The starting design is a 77-residue minibinder aimed at a DUF1818 family protein from Synechococcus sp. RSCCF101. Its second strand runs alongside a glutamate-rich target strand, paired through backbone hydrogen bonds, while its first strand and first helix reach toward a neighbouring target helix and loop.

Target, possibly one domain of the full protein: MTSRSGRVIVEEGPGWRFSLDRTRETHALLLAGEDWAAEFTLQEGHDLARAAADLEREWSRCSANLMPEEELCLELERGELWVQLEGCRQQRTLRFVLTPAQPGRRGVEGAWHGAATRALMASLRLLRQGALTDAGGVDASPV

Starting binder: MITLSFRFVRLDDDDGEGIAIEGRFDADSDDPEALERFLASFEAVVERLEAEGLEEAYEEALAQYEAAKAEVERRRQ

Structure prediction before any mutation:
């Protein structure tokens, strides 16, 4: 086995994994949570990253006066993708359902919780910004 | 427990796929001052719905806000 081309970028921690292999013809992205894993096309990954960014922006606007015990649940539907960000100021859960338009492809759903949500969203931000060219690690954008 | 819901929708998407963000705030507190701060968070949403011209969503959110505000004011007495 030789590894003379493209590198697989892996970011992971308790309750999450993000793996990107740009050398694959299709499903270049693997995302995993506590008890699930699924492959995504790069476009599906970008769609999720965009939705997560939209929810994070709205979260910031809505949570300015949120008390610690109060909960906020935001969700976004765009095309085949449904994404939800919910929780309190310090502990959030990110959920998604991707319903493929193509007959025969299975739908995918998953969730990340707590610190895994924060870390996964950081990796999604890097994906959206085009910053995953060298394997940087999970703390490339520290909190 | 007071629950307040809203829907922010942008309908200008040319591909026919409108962008909808729906939200729900939940507060499980009997402290009137905590509830007033909770209402302030929702008030900002109501104002934004009005500014964006989302009339149906605005009217529904405003009715919820006014009912919740009256309830919180009642509890302070």
């Amino acid at each position: 086995m030789t590894s003379r081309s493209g590198r697989v970028i892996v970011e992971e921690g308790p309750g999450w994994r993000f793996s990107l292999d740009r050398t694959r013809e299709t499903h270049a992205l693997l995302l995993a949570g506590e008890d699930w894993a699924a492959e995504f096309t790069l476009q599906e990954g970008h769609d999720l990253a965009r939705a997560a960014a939209d929810l994070e922006r709205e979260w910031s606007r809505c949570s300015a006066n949120l008390m610690p015990e109060e909960e906020l649940c935001l969700e976004l539907e765009r095309g085949e993708l449904w994404v939800q960000l919910e929780g309190c100021r310090q502990q959030r859960t990110l959920r998604f359902v991707l319903t493929p338009a193509q007959p025969g492809r299975r739908g995918v759903e998953g969730a990340w919780h707590g610190a895994a949500t924060r870390a996964l969203m950081a990796s999604l931000r890097l994906l959206r910004q085009g910053a995953l060219t060298d394997a940087g690690g999970v703390d490339a954008s520290p909190v | 427990m007071i629950t307040l819901s809203f829907r922010f929708v942008r309908l200008d998407d040319d591909d026919g796929e409108g962008i909808a963000i729906e939200g729900r705030f939940d507060a499980d507190s009997d402290d009137p001052e905590a509830l007033e701060r909770f209402l302030a968070s929702f008030e900002a949403v109501v104002e934004r719905l009005e500014a964006e011209g989302l009339e149906e969503a605005y009217e529904e959110a405003l009715a919820q806000y006014e009912a919740a505000k009256a309830e919180v004011e009642r509890r302070r007495q």

All structures and binding changes described here come from computation, with no measurement to confirm them. Each variant mutates the current lead, the best binder so far, and is compared with it.

## Variant 1: Arg24Phe

Q: What does Arg24Phe do on the binder's pairing strand?

A: Computed binding goes down sharply. Arg24 lies against target Cys73 and shares a backbone hydrogen bond with it. With phenylalanine, the model cannot place the binder reliably. An oily ring may be a poor fit beside this acidic strand.

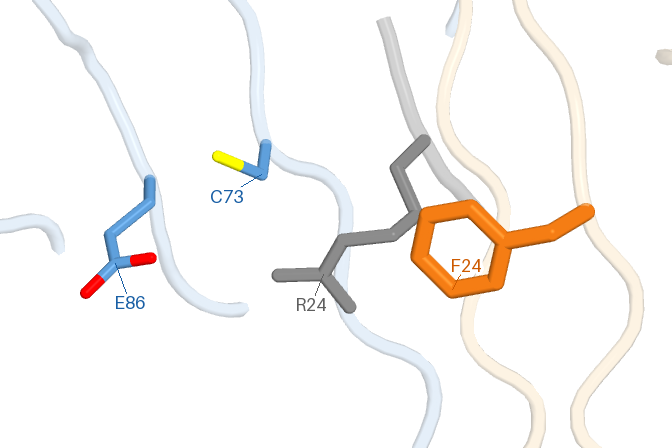
Arg24Phe laid onto the earlier pose near target Cys73 and Glu86, with the old side chain gray, the new one orange and target residues blue. Dashes in these pictures mark polar contacts in a single prediction; the discussion ignores those that don't recur across predictions.

## Variant 2: Arg24Ile and Ala34Ile

Q: How does the binder fare with Arg24Ile and Ala34Ile?

A: It is far less likely to bind, by the model. Arg24's contact with target Cys73 and Ala34's glancing touch on target Glu70, from the first helix, give way to an uncertain pose. A bulky hydrophobe at 24 is again suspect, but either mutation could be responsible.

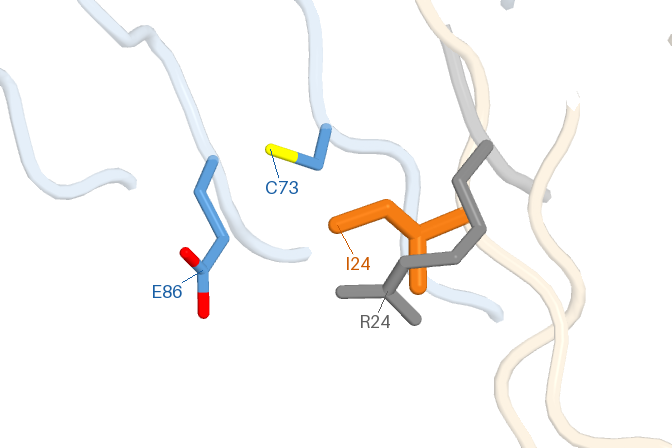
Arg24Ile with target Cys73 and Glu86.

## Variant 3: Arg37Tyr

Q: What happens with Arg37Tyr in the first helix?

A: Predicted binding is greatly reduced. Arg37 rests on Met67 in the target loop, whereas the tyrosine variant has no dependable placement. Perhaps a flexible chain follows this loop better than a rigid ring.

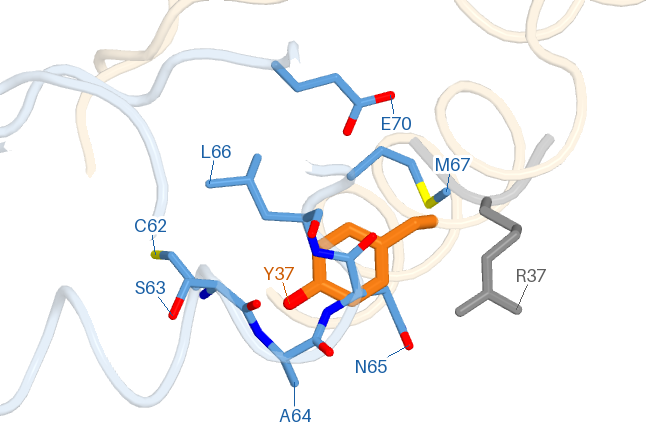
Arg37Tyr laid onto the earlier pose, beside target residues Cys62 through Met67 and Glu70.

## Variant 4: Glu22Leu and Arg37Thr

Q: What comes of pairing Glu22Leu with Arg37Thr?

A: The modelled interaction gets much weaker. Glu22 makes a backbone bond with target Glu75, although their negative charges sit close together. Leucine removes that charge, while threonine shortens the side chain that reaches target Met67. No convincing complex emerges, and the two effects cannot be separated.

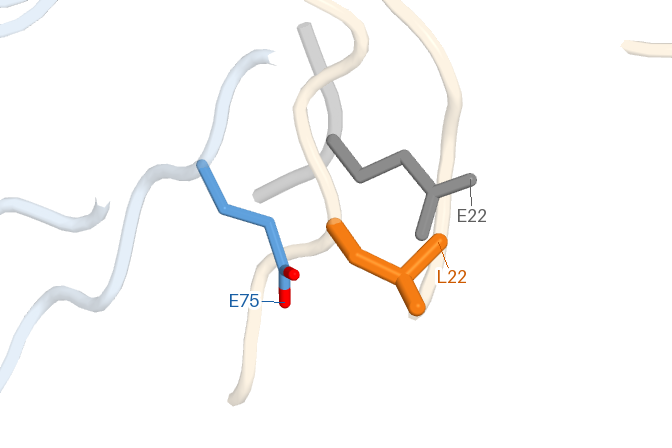
Glu22Leu laid onto the earlier pose, with target Glu75.

## Variant 5: Asp26Ser

Q: Does Asp26Ser, further along the pairing strand, make a difference?

A: Computed binding goes up, and this becomes the current lead. Asp26 bonds to target Glu71 through the backbone but also puts acid beside acid. Serine keeps the bond without the charge, so relief of repulsion is a likely explanation.

Elsewhere, binder Arg10 gains a salt bridge to target Glu58 while nearing the like-charged Arg61, and binder Asp13 approaches target Asp54.

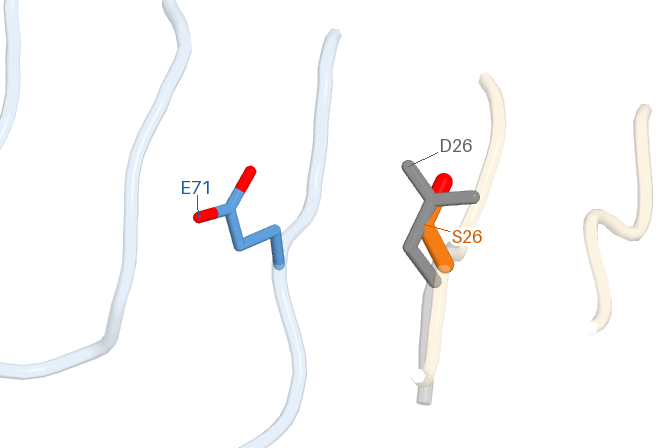
Asp26Ser with target Glu71.

## Variant 6: Ile21Val and Arg48Pro

Q: What is the effect of Ile21Val together with Arg48Pro?

A: Predicted binding is severely reduced. Ile21, on the pairing strand, nestles among target Asp54, Leu55, Glu58, Leu74 and Leu76. Arg48 forms a salt bridge with target Glu58 and leans on Arg61. The variant finds no trustworthy pose. Valine may underfill the space, and proline removes the charge and could disrupt the first helix, but neither is tested alone.

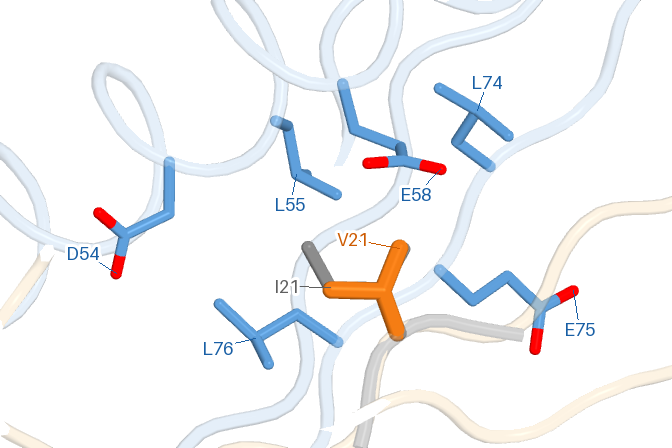
Ile21Val with target Asp54, Leu55, Glu58, Leu74, Glu75 and Leu76.

## Variant 7: Ala27Ile

Q: How does Ala27Ile play out at the end of the pairing strand?

A: The modelled interaction gets stronger, and Ile27 joins Ser26 in the current lead. Alanine only grazes target Glu69 and Glu70, while isoleucine packs against both. Glutamates have nonpolar stems beneath their charged tips, which the larger side chain plausibly covers. Its branched shape also suits a strand.

Meanwhile, binder Arg10 loses its bridge to target Glu58, and binder Asp12 replaces Asp13 near target Asp54.

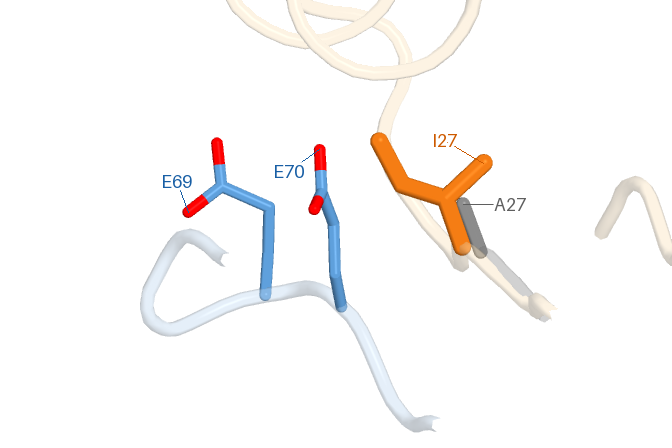
Ala27Ile with target Glu69 and Glu70.

## Variant 8: Arg10Gln

Q: What does Arg10Gln change on the binder's first strand?

A: Predicted binding is essentially unchanged, so the current lead stays. Arg10 sits near the positive charges of target Arg57 and Arg61. Neutral glutamine merely brushes those residues and Glu58. The repulsion it removes may be mild, since long surface side chains can often move apart.

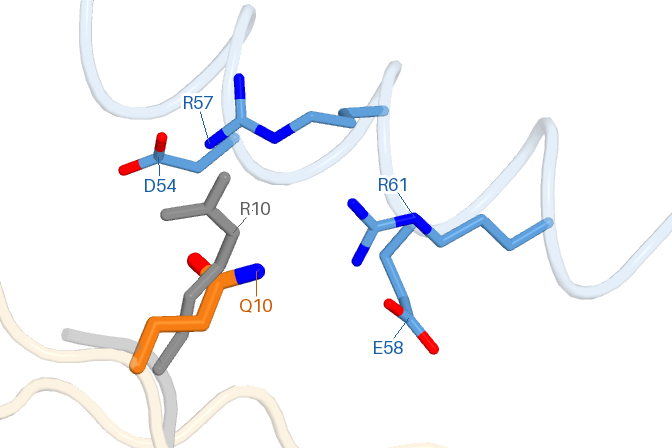
Arg10Gln with target Asp54, Arg57, Glu58 and Arg61.

## Variant 9: Arg24Thr

Q: Where does Arg24Thr leave the design?

A: Computed binding holds about level, and Arg24 is retained. Threonine keeps the backbone bond to target Cys73 but gives up the packing against it. Binder Asp12 also moves away from target Asp54.

Arginine itself is therefore dispensable in this background. The earlier losses may reflect the bulky, oily replacements, although those were made in the starting design.

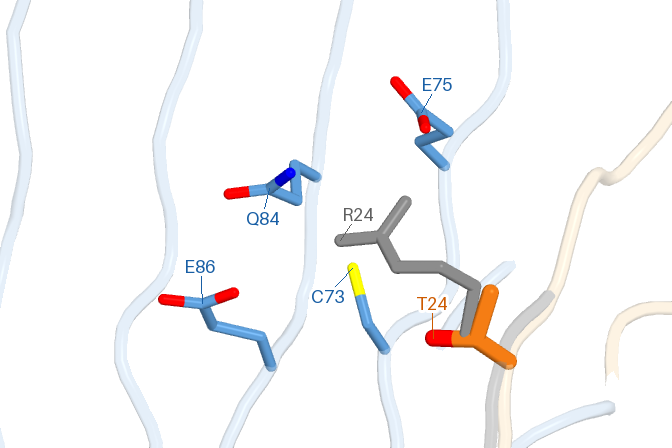
Arg24Thr with target Cys73, Glu75, Gln84 and Glu86.

## Variant 10: Glu22Asp

Q: Does shortening an acid with Glu22Asp matter?

A: The variant is about as likely to bind, by the model, and is not adopted. Both residues make the backbone bond to target Glu75 and carry the same charge, so little changes locally. Binder Asp12 again leaves target Asp54, with no evident benefit.

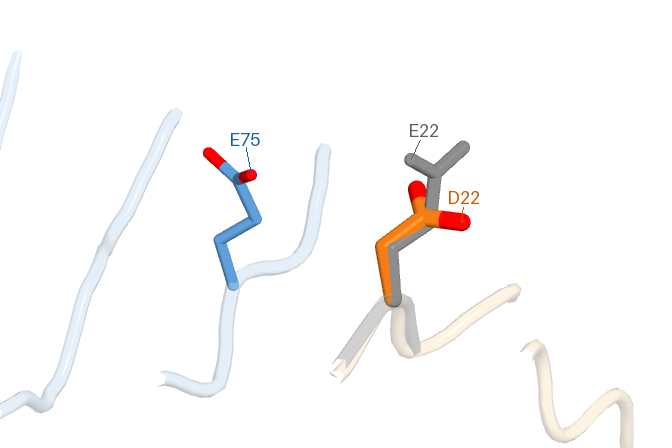
Glu22Asp with target Glu75.

## Variant 11: Ile27Arg and Ser41Gly

Q: What follows from Ile27Arg combined with Ser41Gly?

A: Computed binding goes down, leaving the current lead in place. Arg27 keeps the packing on target Glu69 and Glu70 and adds salt bridges to both. Ser41 lightly touches target Asn65 and Glu70, while glycine brushes only Asn65.

These contacts do not explain the decline. Glycine may loosen the first helix, or exposed salt bridges may be worth less than isoleucine's fit.

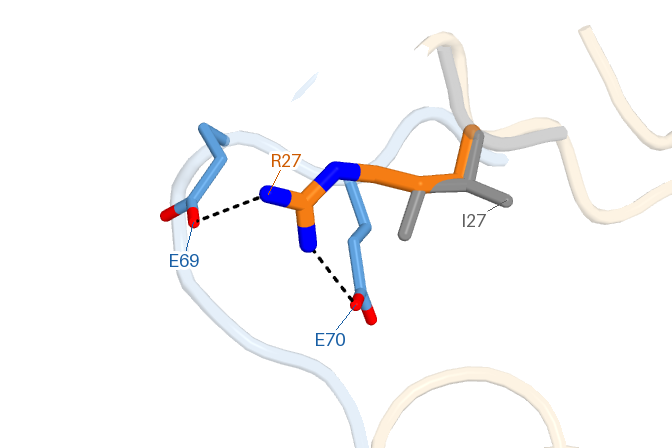
Ile27Arg with target Glu69 and Glu70.

## Variant 12: Phe25Tyr

Q: What does the added hydroxyl of Phe25Tyr do on the pairing strand?

A: The modelled interaction stays much the same, and tyrosine is not kept. Both rings press against target Cys62, Leu66 and Leu72, and tyrosine adds a hydrogen bond to the Cys62 backbone. That bond may only repay the cost of taking the hydroxyl out of water.

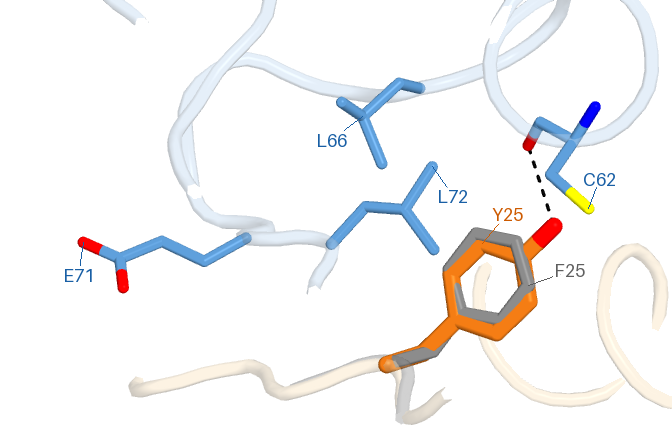
Phe25Tyr with target Cys62, Leu66, Glu71 and Leu72.

## Variant 13: Glu22Arg and Ile27Ala

Q: How do Glu22Arg and Ile27Ala act together?

A: Predicted binding is reduced, so neither is carried forward. Arg22 preserves the backbone bond to target Glu75 and adds packing and a salt bridge. Ala27, however, scarcely reaches target Glu69 and Glu70, and binder Phe6 loses its packing on target Leu72.

Undoing the earlier gain at 27 is the likeliest cause. Arg22's own contribution remains unknown.

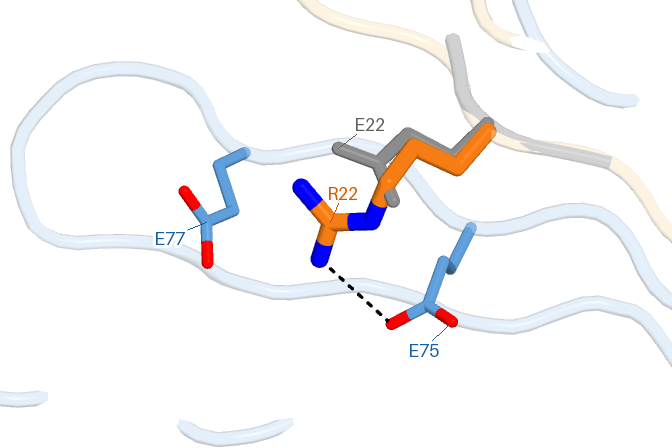
Glu22Arg with target Glu75 and Glu77.

## Variant 14: Phe25Leu and Ala34Lys

Q: What results from Phe25Leu alongside Ala34Lys?

A: Predicted binding is improved, and both mutations enter the current lead. Leu25 keeps phenylalanine's packing on target Leu72 but gives up that on Cys62 and Leu66. Where Ala34 only skims target Glu69 and Glu70, Lys34 lies against Met67 and Glu69 and forms a salt bridge with the latter.

Lysine's long stem and positive tip seem well matched to this loop, and leucine might let the binder settle differently. The gain can only be credited to the pair.

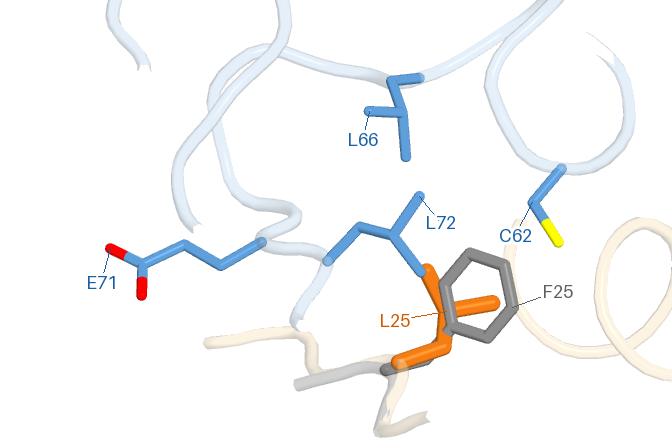
Phe25Leu with target Cys62, Leu66, Glu71 and Leu72.

## Variant 15: Arg10Gln and Ala20Val

Q: What happens when Arg10Gln is combined with Ala20Val?

A: Computed binding hardly moves, and the current lead stands. Position 10 trades its like-charge contact with target Arg57 for a hydrogen bond to Glu58. Val20, like alanine, only grazes target Glu75, Leu76 and Glu77. Binder Glu22 also comes near the like-charged target Glu75, so small effects may cancel.

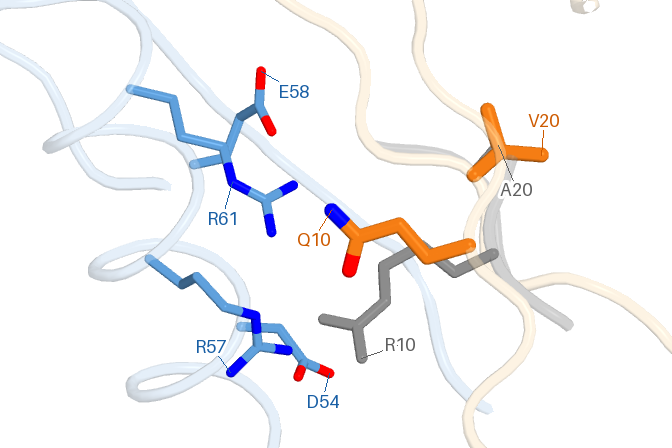
The Arg10Gln and Ala20Val variant, with target Asp54, Arg57, Glu58 and Arg61.

## Variant 16: Arg10Gln

Q: What does Arg10Gln do alone, with Leu25 and Lys34 in place?

A: Predicted binding is effectively unchanged, and Arg10 stays. Glutamine removes the positive charge near target Arg57 but makes no lasting contact of its own. The hydrogen bond to target Glu58 does not recur, suggesting that it is incidental.

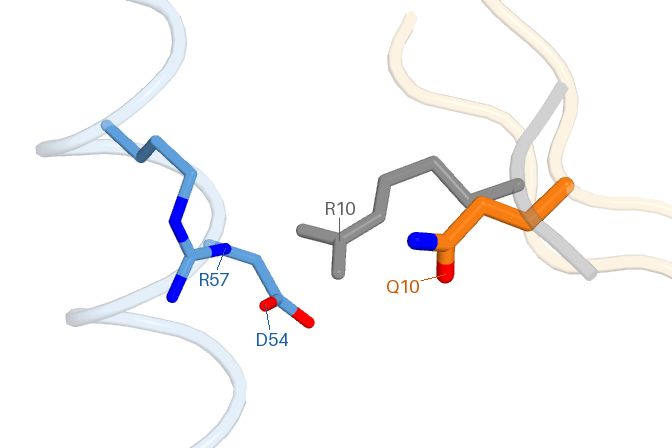
Arg10Gln with target Asp54 and Arg57.

## Variant 17: Arg10Gln and Gln64Glu

Q: How does Arg10Gln fare with Gln64Glu in the binder's second helix?

A: The modelled interaction is about as strong as before, and neither mutation is kept. Gln10 replaces the like-charge contact with light touches on target Arg57, Glu58 and Arg61. Binder position 64 has no persistent target contact as either residue, which fits the lack of effect.

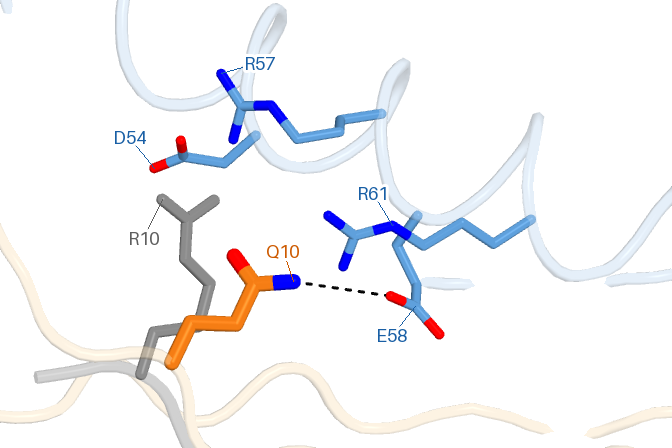
Arg10Gln with target Asp54, Arg57, Glu58 and Arg61.

## The resulting design

The best design overall is variant 14, carrying Phe25Leu, Asp26Ser, Ala27Ile and Ala34Lys. Its predicted binding is greatly improved over the start, and its interface is modelled with confidence.

Final binder: MITLSFRFVRLDDDDGEGIAIEGRLSIDSDDPEKLERFLASFEAVVERLEAEGLEEAYEEALAQYEAAKAEVERRRQ

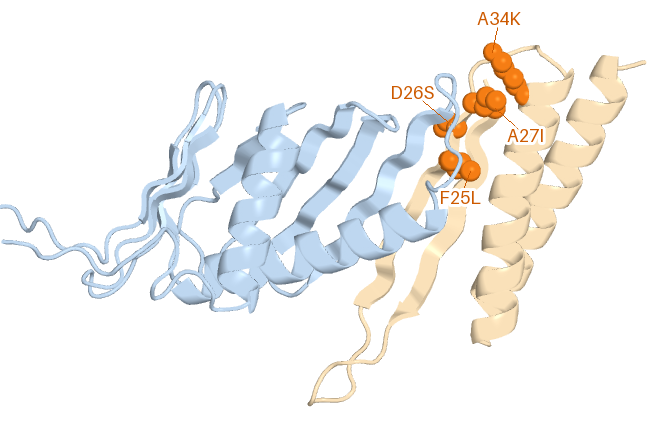
The whole final complex, with the target pale blue, the binder pale orange and side chains that differ from the start as orange spheres.

## What this target wants

The predictions favor a paired strand supported by hydrophobic packing. Binder residues 22, 24, 26 and 28 make backbone bonds to target Glu75, Cys73, Glu71 and Glu69. Beside them, binder Phe6, Ile21 and Leu25 cover a patch that includes target Leu72, Leu74 and Leu76.

The clearest preferences lie at the strand's acidic end: neutral serine over aspartate at binder position 26, and isoleucine over alanine at 27. Lysine at 34, reaching target Met67 and Glu69, is favored together with leucine at 25. Binder Arg37 against target Met67 and Arg48 against Glu58 look worth keeping, though Arg48 is never changed alone.

The predictions argue against bulky hydrophobes at 24, where arginine or threonine serves, against tyrosine at 37, and against combining valine at 21 with proline at 48. Swapping arginine for glutamine at 10 matters little. An extra salt bridge or hydrogen bond does not by itself ensure better computed binding.